Fitting a helical minibinder to the nucleoid-associated protein CAY53_04355

The site on the bacterial nucleoid-associated protein CAY53_04355 poses a mixed chemical problem. Its helices and strands present nonpolar side chains, while backbone groups and polar residues lie close by. A binder has to cover the greasy surface without leaving buried polar groups short of partners. Here a 68-residue minibinder meets the site with its first two helices. All structures and outcomes are computed predictions about the interface, and none has been tested by experiment.

Target sequence: MPPPWTASTATCRRKTTNNPKRGPIMDMMNLMKQAQQLQQNLKSMQEELADREVTGTAGAGMVTATFNGRIELVGLHIDPELITPANARMLGDLLSAAVNDGLGKAKDMAKSEMGRLTGGINIPGLF

Starting binder: MSVIIRFLNKIIKKILEENPDDSDPELRRRILKKAGRKVAEALIKFAENPEYSDADLEASFDKALKAL

Backbone model:
């Protein structure tokens, strides 16, 4: 039995819905089946993305922000010496830079994994 | 720490919903800068005042989130 994500590529024929180029009267029921399979594949893909992590860093690693493939922040590390009133502005700037760096990496990773898993089809609602 | 991560995730989701194509990178940078300053203030306050509660922190973050 093929993996669920590879089975969904056979549904490229599903393309934009409402298009009668498939032809048969039962095409609507096949579309509902394809939608259910797509939903299962999306769930499996989201679970696989959650297992992947990337790290954004700033200040030579003094602040690190860990994101998963669902573009969720799952970890945050801050050098304790940075947590003082004297460093308030720098701490804020490094926090924002680390999160921004990690967010970009997580978006890139999610796009790459989605492209690999979907065969290049952009799936609405995933991102 | 979990309150801070929760706040940042709410900010991230707001950014992704309002800027899905990253078409306004200045908006993302501005929002994250404000969020970073808020988190920095909270971290320093918590370090200086161990009596500062998670509930006070979460209320402050919820107010900040609505202001963004």
């Amino acid at each position: 039995m093929p993996p669920p994500w590879t089975a969904s590529t056979a549904t490229c024929r599903r393309k934009t819905t409402n298009n009668p180029k498939r032809g048969p009267i039962m095409d609507m029921m096949n579309l509902m089946k394809q939608a259910q399979q797509l939903q299962q594949n999306l769930k499996s893909m989201q679970e696989e993305l959650a297992d992947r992590e990337v790290t954004g860093t700033a200040g030579a690693g003094m602040v690190t922000a860990t994101f998963n493939g669902r573009i969720e922040l799952v970890g945050l590390h801050i050098d304790p010496e940075l947590i003082t009133p004297a460093n308030a502005r720098m701490l804020g700037d490094l926090l924002s830079a680390a999160v921004n760096d990690g967010l970009g990496k997580a978006k890139d990773m999610a796009k790459s994994e989605m492209g690999r898993l979907t065969g290049g089809i952009n799936i609405p609602g995933l991102f | 720490m979990s309150v801070i991560i929760r706040f940042l995730n709410k900010i991230i989701k707001k950014i992704l919903e309002e800027n899905p194509d990253d078409s306004d990178p200045e908006l993302r940078r501005r929002i994250l800068k404000k969020a970073g300053r808020k988190v920095a203030e909270a971290l320093i306050k918590f370090a200086e005042n161990p009596e500062y509660s998670d509930a006070d922190l979460e209320a402050s973050f919820d107010k900040a989130l609505k202001a963004l």

Each round mutates the binder and compares the result with the incumbent, the best design so far.

Round 1 makes K33->E, and the ranking is essentially unchanged. In helix 2, the lysine only grazes target D93 and S96, and the glutamate grazes S96 alone. Tolerance of a charge reversal suggests a peripheral position. The starting design remains the incumbent.

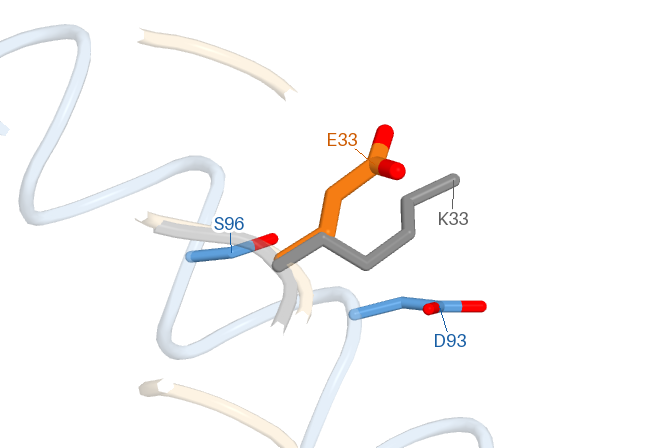
K33->E beside target D93 and S96, with the old side chain in gray, the new one in orange and target residues in blue. Only one of the repeated predictions is pictured each time, with dashes for its possible hydrogen bonds; only those that persist from model to model count as bonds in the text.

Round 2 tries K13->R + K33->R, which ranks higher. In helix 1, K13 has no lasting partner, whereas R13 hydrogen-bonds to the backbone of target I71. R33 just brushes target S96, and binder R28 no longer sits near the like charge of target K107. The new bond may contribute, but neither mutation is tested alone. Both are carried forward.

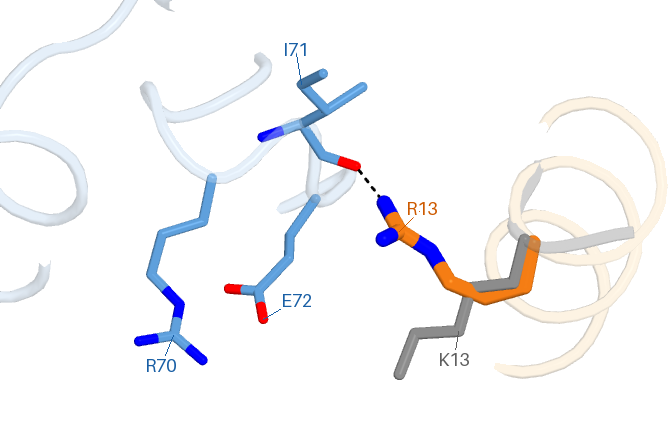
K13->R with target R70, I71 and E72.

In round 3, I44->V ranks level with the incumbent. Late in helix 2, isoleucine lies against target I83, T84, P85, A88 and L91. Valine, one carbon smaller, keeps only T84 and P85, so the full set of contacts appears dispensable. I44 stays.

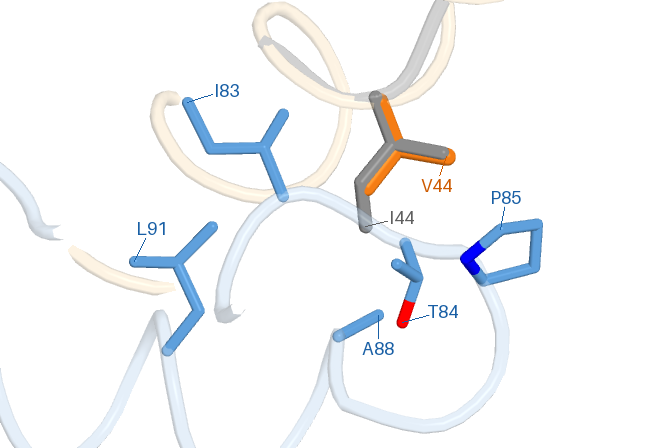
I44->V among target I83, T84, P85, A88 and L91.

Round 4, K10->R, makes no appreciable difference and is not kept. Neither side chain engages the target from this helix 1 position, and the charge is conserved.

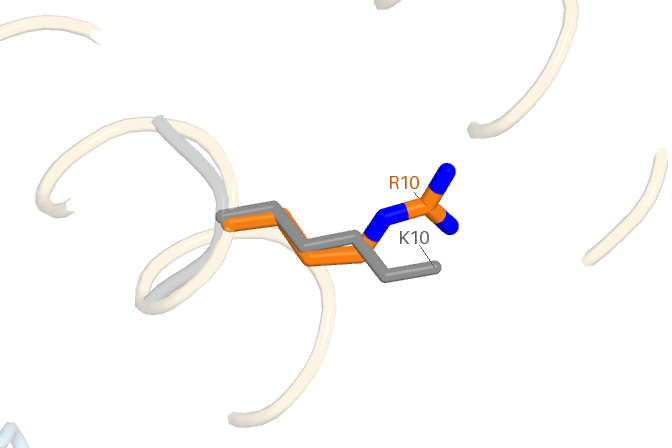
K10->R, with no target residue near enough to draw.

Round 5 combines R37->A + E48->A, and the modelled interface holds steady. These helix 2 residues make only glancing contact, R37 with target G92 and D93, and E48 with target P85. The alanines retain just a light touch on G92, so the long charged side chains seem to add little. The incumbent stands.

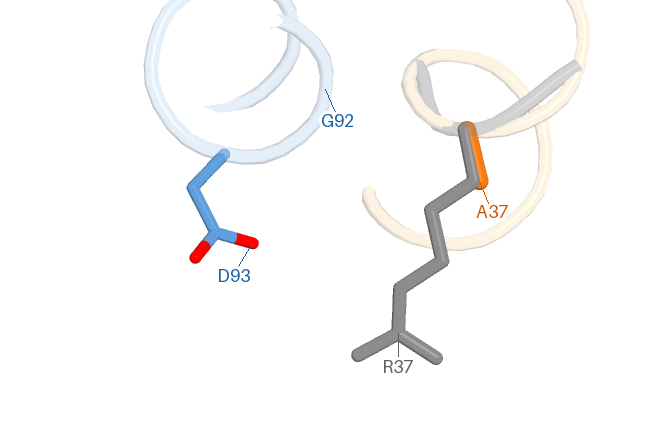
R37->A next to target G92 and D93.

Round 6 introduces A40->Y, which is expected to hurt. Alanine in helix 2 rests against target L91. Tyrosine also reaches target A88 and G92, but binder L43 loses L91, and binder I44 loses both A88 and L91. The ring probably crowds a closely fitted region, and A40 is retained.

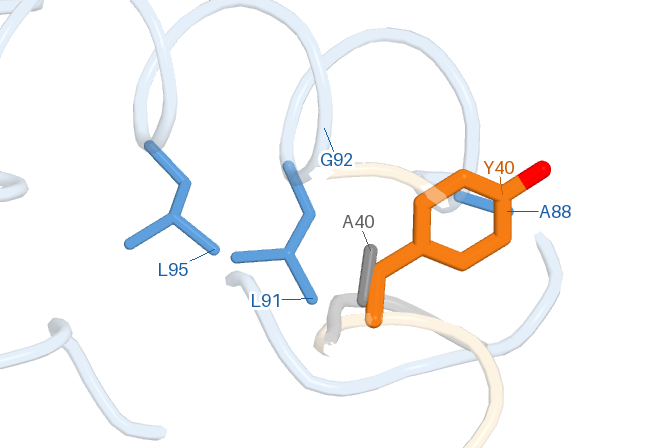
A40->Y facing target A88, L91, G92 and L95.

With N9->R + I44->K in round 7, the design ranks far lower. In helix 1, R9 preserves the asparagine's packing and backbone hydrogen bond with target L73. K44 keeps only target P85, and binder R13 loses its bond to target I71. Gains elsewhere, including a salt bridge from binder D22 to target K107, do not compensate. A charge in a largely nonpolar patch is a plausible cause, though R9 may share the blame. Both mutations are dropped.

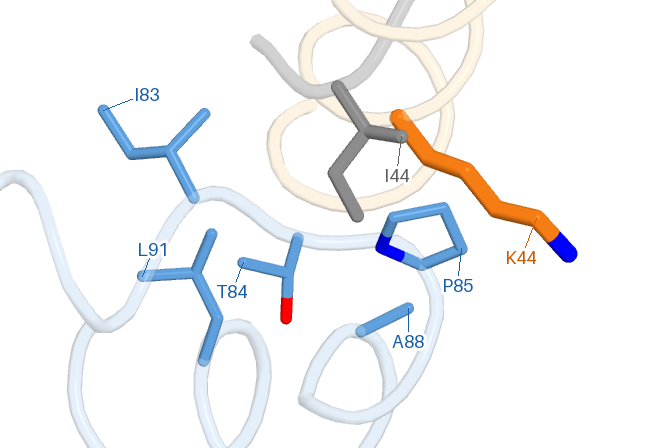
I44->K with target I83, T84, P85, A88 and L91.

Round 8 pairs L16->E + V39->A, with no clear change in rank. In helix 1, leucine's contacts with target I71 and K107 give way to a salt bridge with K107. In helix 2, alanine scarcely reaches target L95, which valine covers. Gains and losses may cancel, or both may be small. Neither mutation is adopted.

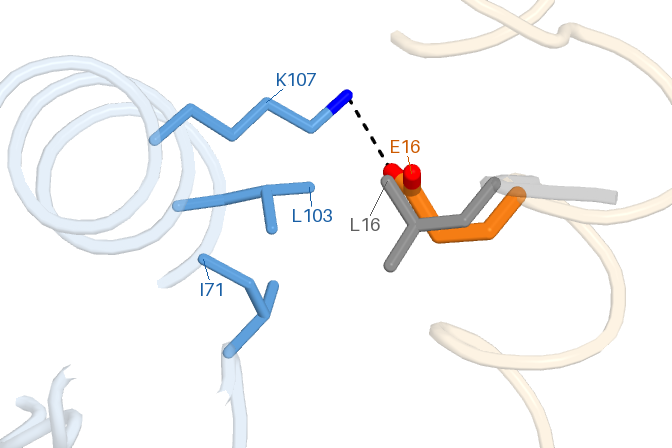
L16->E near target I71, L103 and K107.

R28->V, in round 9, is expected to leave affinity much as it is. This helix 2 position gives up its hydrogen bond to target N100, while binder D22 gains a salt bridge with target K107. One polar interaction may offset the other. The incumbent keeps R28.

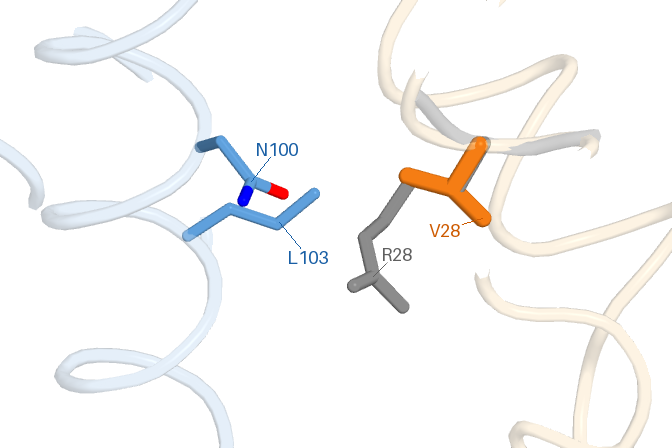
R28->V beside target N100 and L103.

Round 10 makes I5->K, and the modelled interface improves. In helix 1, isoleucine sits against target strand residues L73 and G75, whereas lysine only skims L73, V74 and G75. These lighter contacts do not explain the gain. K5 joins R13 and R33 in the incumbent.

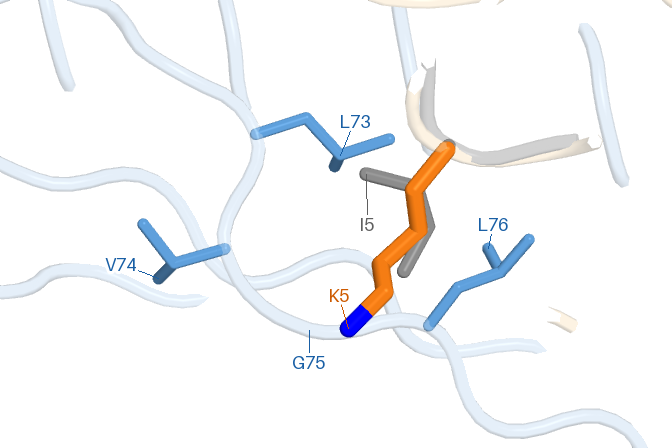
I5->K along target L73, V74, G75 and L76.

Round 11 applies A40->Y to this new incumbent, and it ranks far lower. Tyrosine adds target A88 to the L91 contact, but again binder I44 loses both, and binder L43 shifts from target L91 to I83. Similar disruption in two backgrounds supports the inference that the ring fits poorly. Alanine stays.

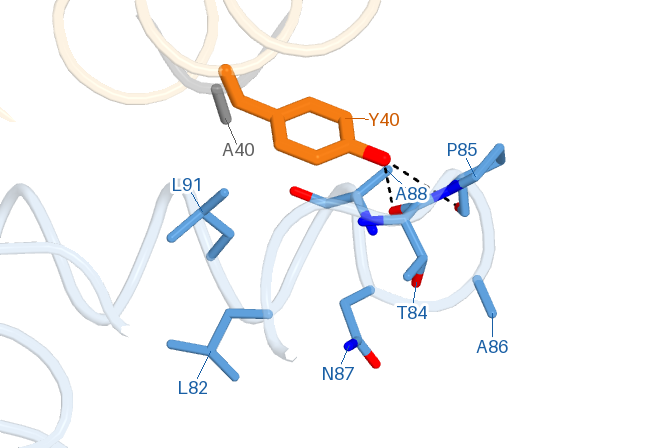
A40->Y with nearby target residues, including T84, P85, A88 and L91.

In round 12, R13->K + Y52->G is expected to reduce affinity. Lysine lacks the arginine's bond to the backbone of target I71. Binder position 52 lies in a loop and has no regular contact with the target either way, although glycine could loosen the binder itself. The two effects cannot be separated, and the pair is discarded.

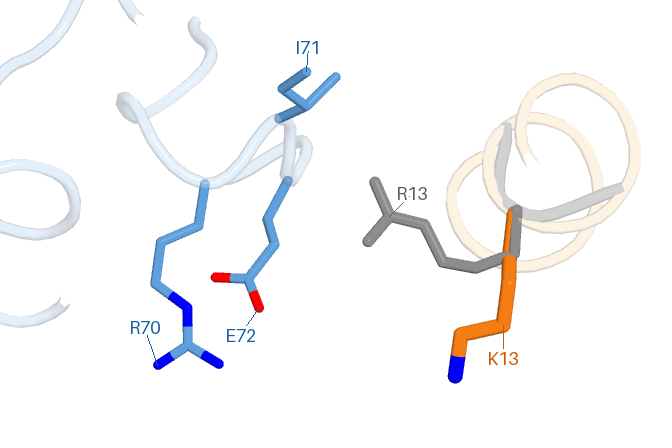
R13->K by target R70, I71 and E72.

Round 13 brings R13->I + L32->N, and the modelled interface deteriorates sharply. Isoleucine's side chain cannot hydrogen-bond to target I71. In helix 2, leucine's packing against target N100 becomes a faint contact of asparagine with S96, V99 and N100. Losing nonpolar cover over that target helix may be costly, but L32->N is not isolated. The incumbent is unchanged.

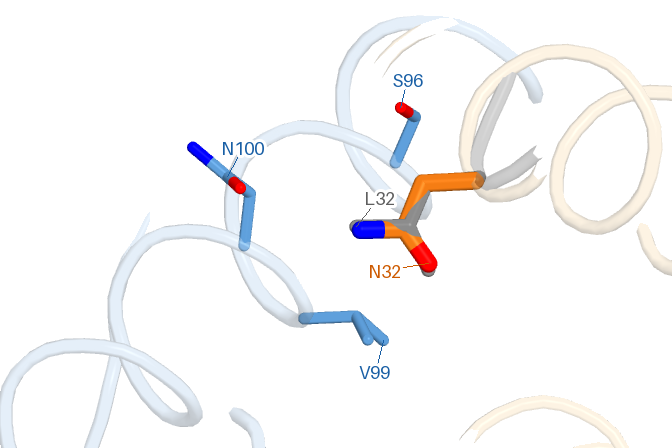
L32->N opposite target S96, V99 and N100.

Round 14 tests L57->A, which ranks higher. Neither residue engages the target from this position in helix 3, though binder K5 now settles against target L73. The effect is presumably indirect, perhaps through how the binder's helices sit together. A57 is carried forward.

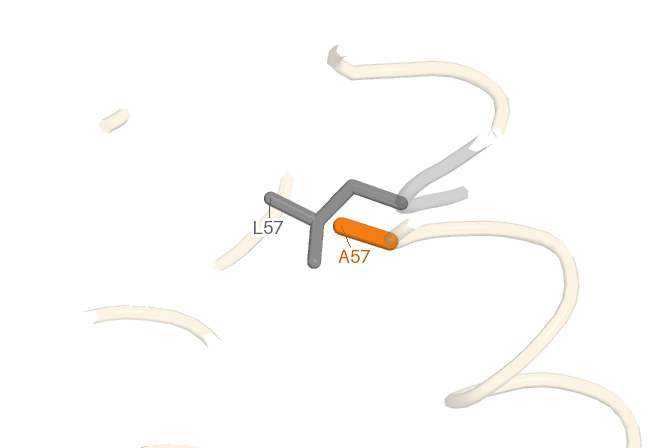
L57->A, with no target residue within drawing distance.

Round 15, N9->Y + I44->M, is expected to reduce affinity greatly. Tyrosine lies against target E72, giving up the asparagine's backbone hydrogen bond and packing at target L73, and binder K5 also loses L73. Methionine keeps the isoleucine's partners except target L91. A weaker hold on the strand region is a reasonable reading, though either mutation could contribute. Neither is kept.

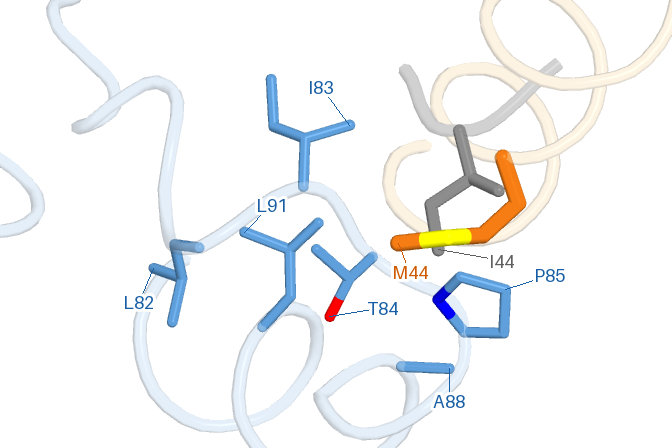
I44->M amid target L82, I83, T84, P85, A88 and L91.

In round 16, I12->M + L43->P ranks far lower. In helix 1, methionine maintains contact with target F67 and adds L103. Proline exchanges the leucine's contacts with target I78 and L91 for I83, and the bond from binder R13 to target I71 disappears. Proline lacks the amide hydrogen that a helix needs, so distortion of helix 2 is a likely but unproven cause. The pair is set aside.

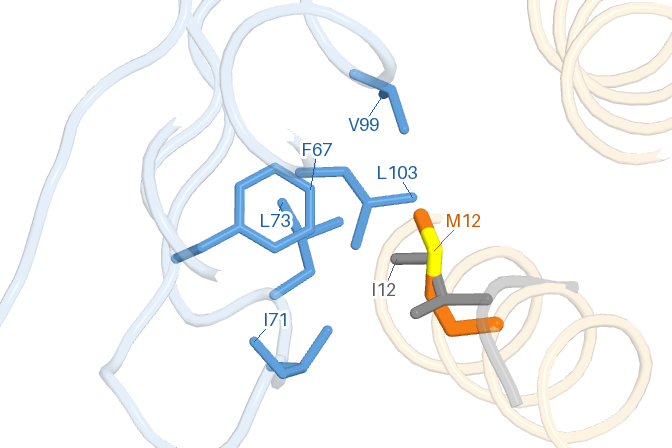
I12->M with target F67, I71, L73, V99 and L103.

Round 17 makes R13->F, and the rank hardly moves. Phenylalanine loses the bond to target I71 and finds no stable replacement. That bond therefore seems inessential, and it cannot by itself account for rounds 2, 12 and 13. R13 remains.

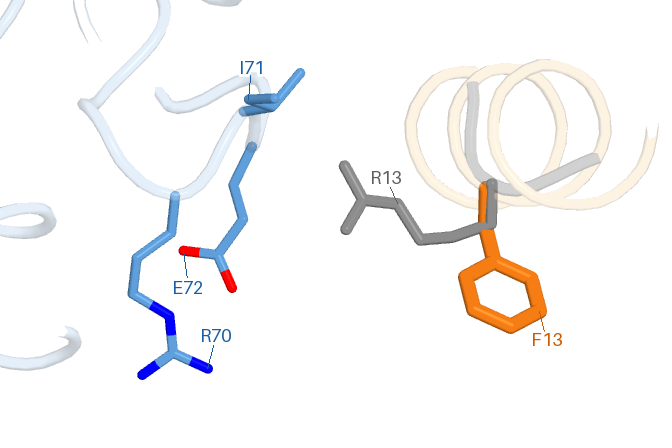
R13->F alongside target R70, I71 and E72.

The reversion K5->I in round 18 comes out even with the incumbent. Here lysine contacts target L73 and hydrogen-bonds to the backbone of V74, while isoleucine lies against L73 and G75. The advantage of lysine in round 10 may thus depend on the rest of the binder. K5 is retained.

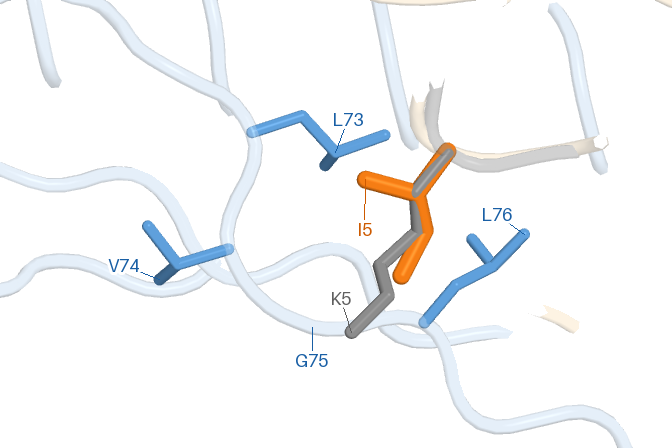
K5->I against target L73, V74, G75 and L76.

Round 19 tries A40->I, which is expected neither to help nor to hurt. Isoleucine reaches target A88 and L95 as well as L91, while binder L43 loses target I78 and L91. Unlike tyrosine, it leaves the contacts of binder I44 intact, suggesting room for moderate aliphatic bulk. A40 stays.

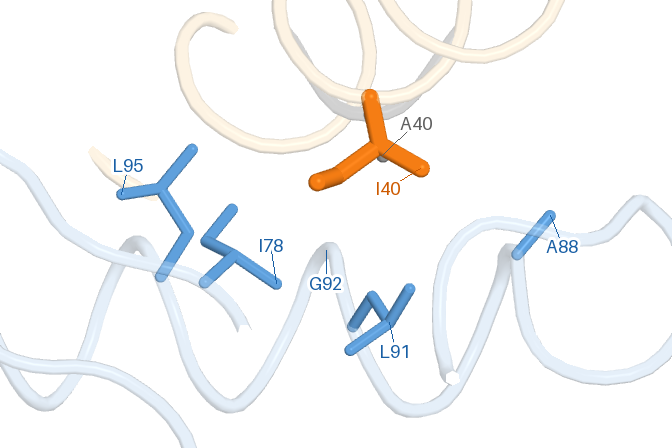
A40->I surrounded by target I78, A88, L91, G92 and L95.

The best design overall is the incumbent from round 14, carrying I5->K + K13->R + K33->R + L57->A. It ranks far higher than the start, and its interface is predicted with confidence.

Final binder: MSVIKRFLNKIIRKILEENPDDSDPELRRRILRKAGRKVAEALIKFAENPEYSDADAEASFDKALKAL

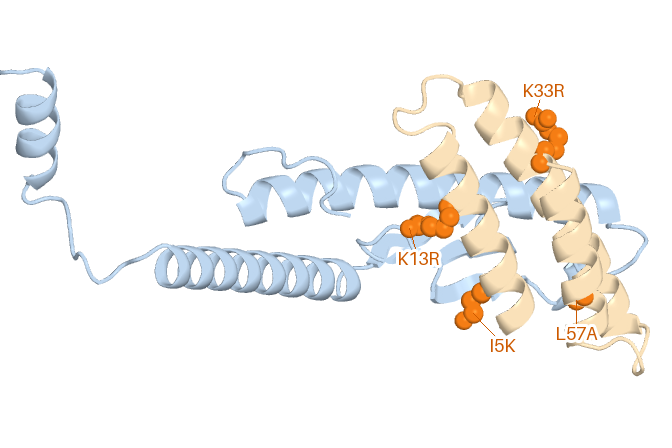
The final complex, with the target in pale blue, the binder in pale orange and side chains that differ from the start as orange spheres.

The predictions favor a binder that combines nonpolar cover with hydrogen bonds to the target backbone. On helix 1, binder L8 and I12 cover target L73 and F67, while K5, N9 and R13 bond to the backbone of target V74, L73 and I71, respectively. Asparagine is the safest choice at 9, although its replacements are tested only in pairs. Position 5 can also take isoleucine in the final background, and position 13 phenylalanine.

On helix 2, the favored side chains are aliphatic: binder L32 against target N100, alanine or isoleucine at 40 against target L91, L43 against target I78 and L91, and isoleucine or valine at 44 against the target loop around P85. Binder positions 10, 28, 33, 37 and 48 tolerate the changes tried, and away from the interface alanine is preferred to leucine at 57. The clearest thing to avoid is tyrosine at 40. With less certainty, because each comes with a second mutation, the predictions also disfavor proline at 43, lysine at 44, asparagine at 32 and tyrosine at 9.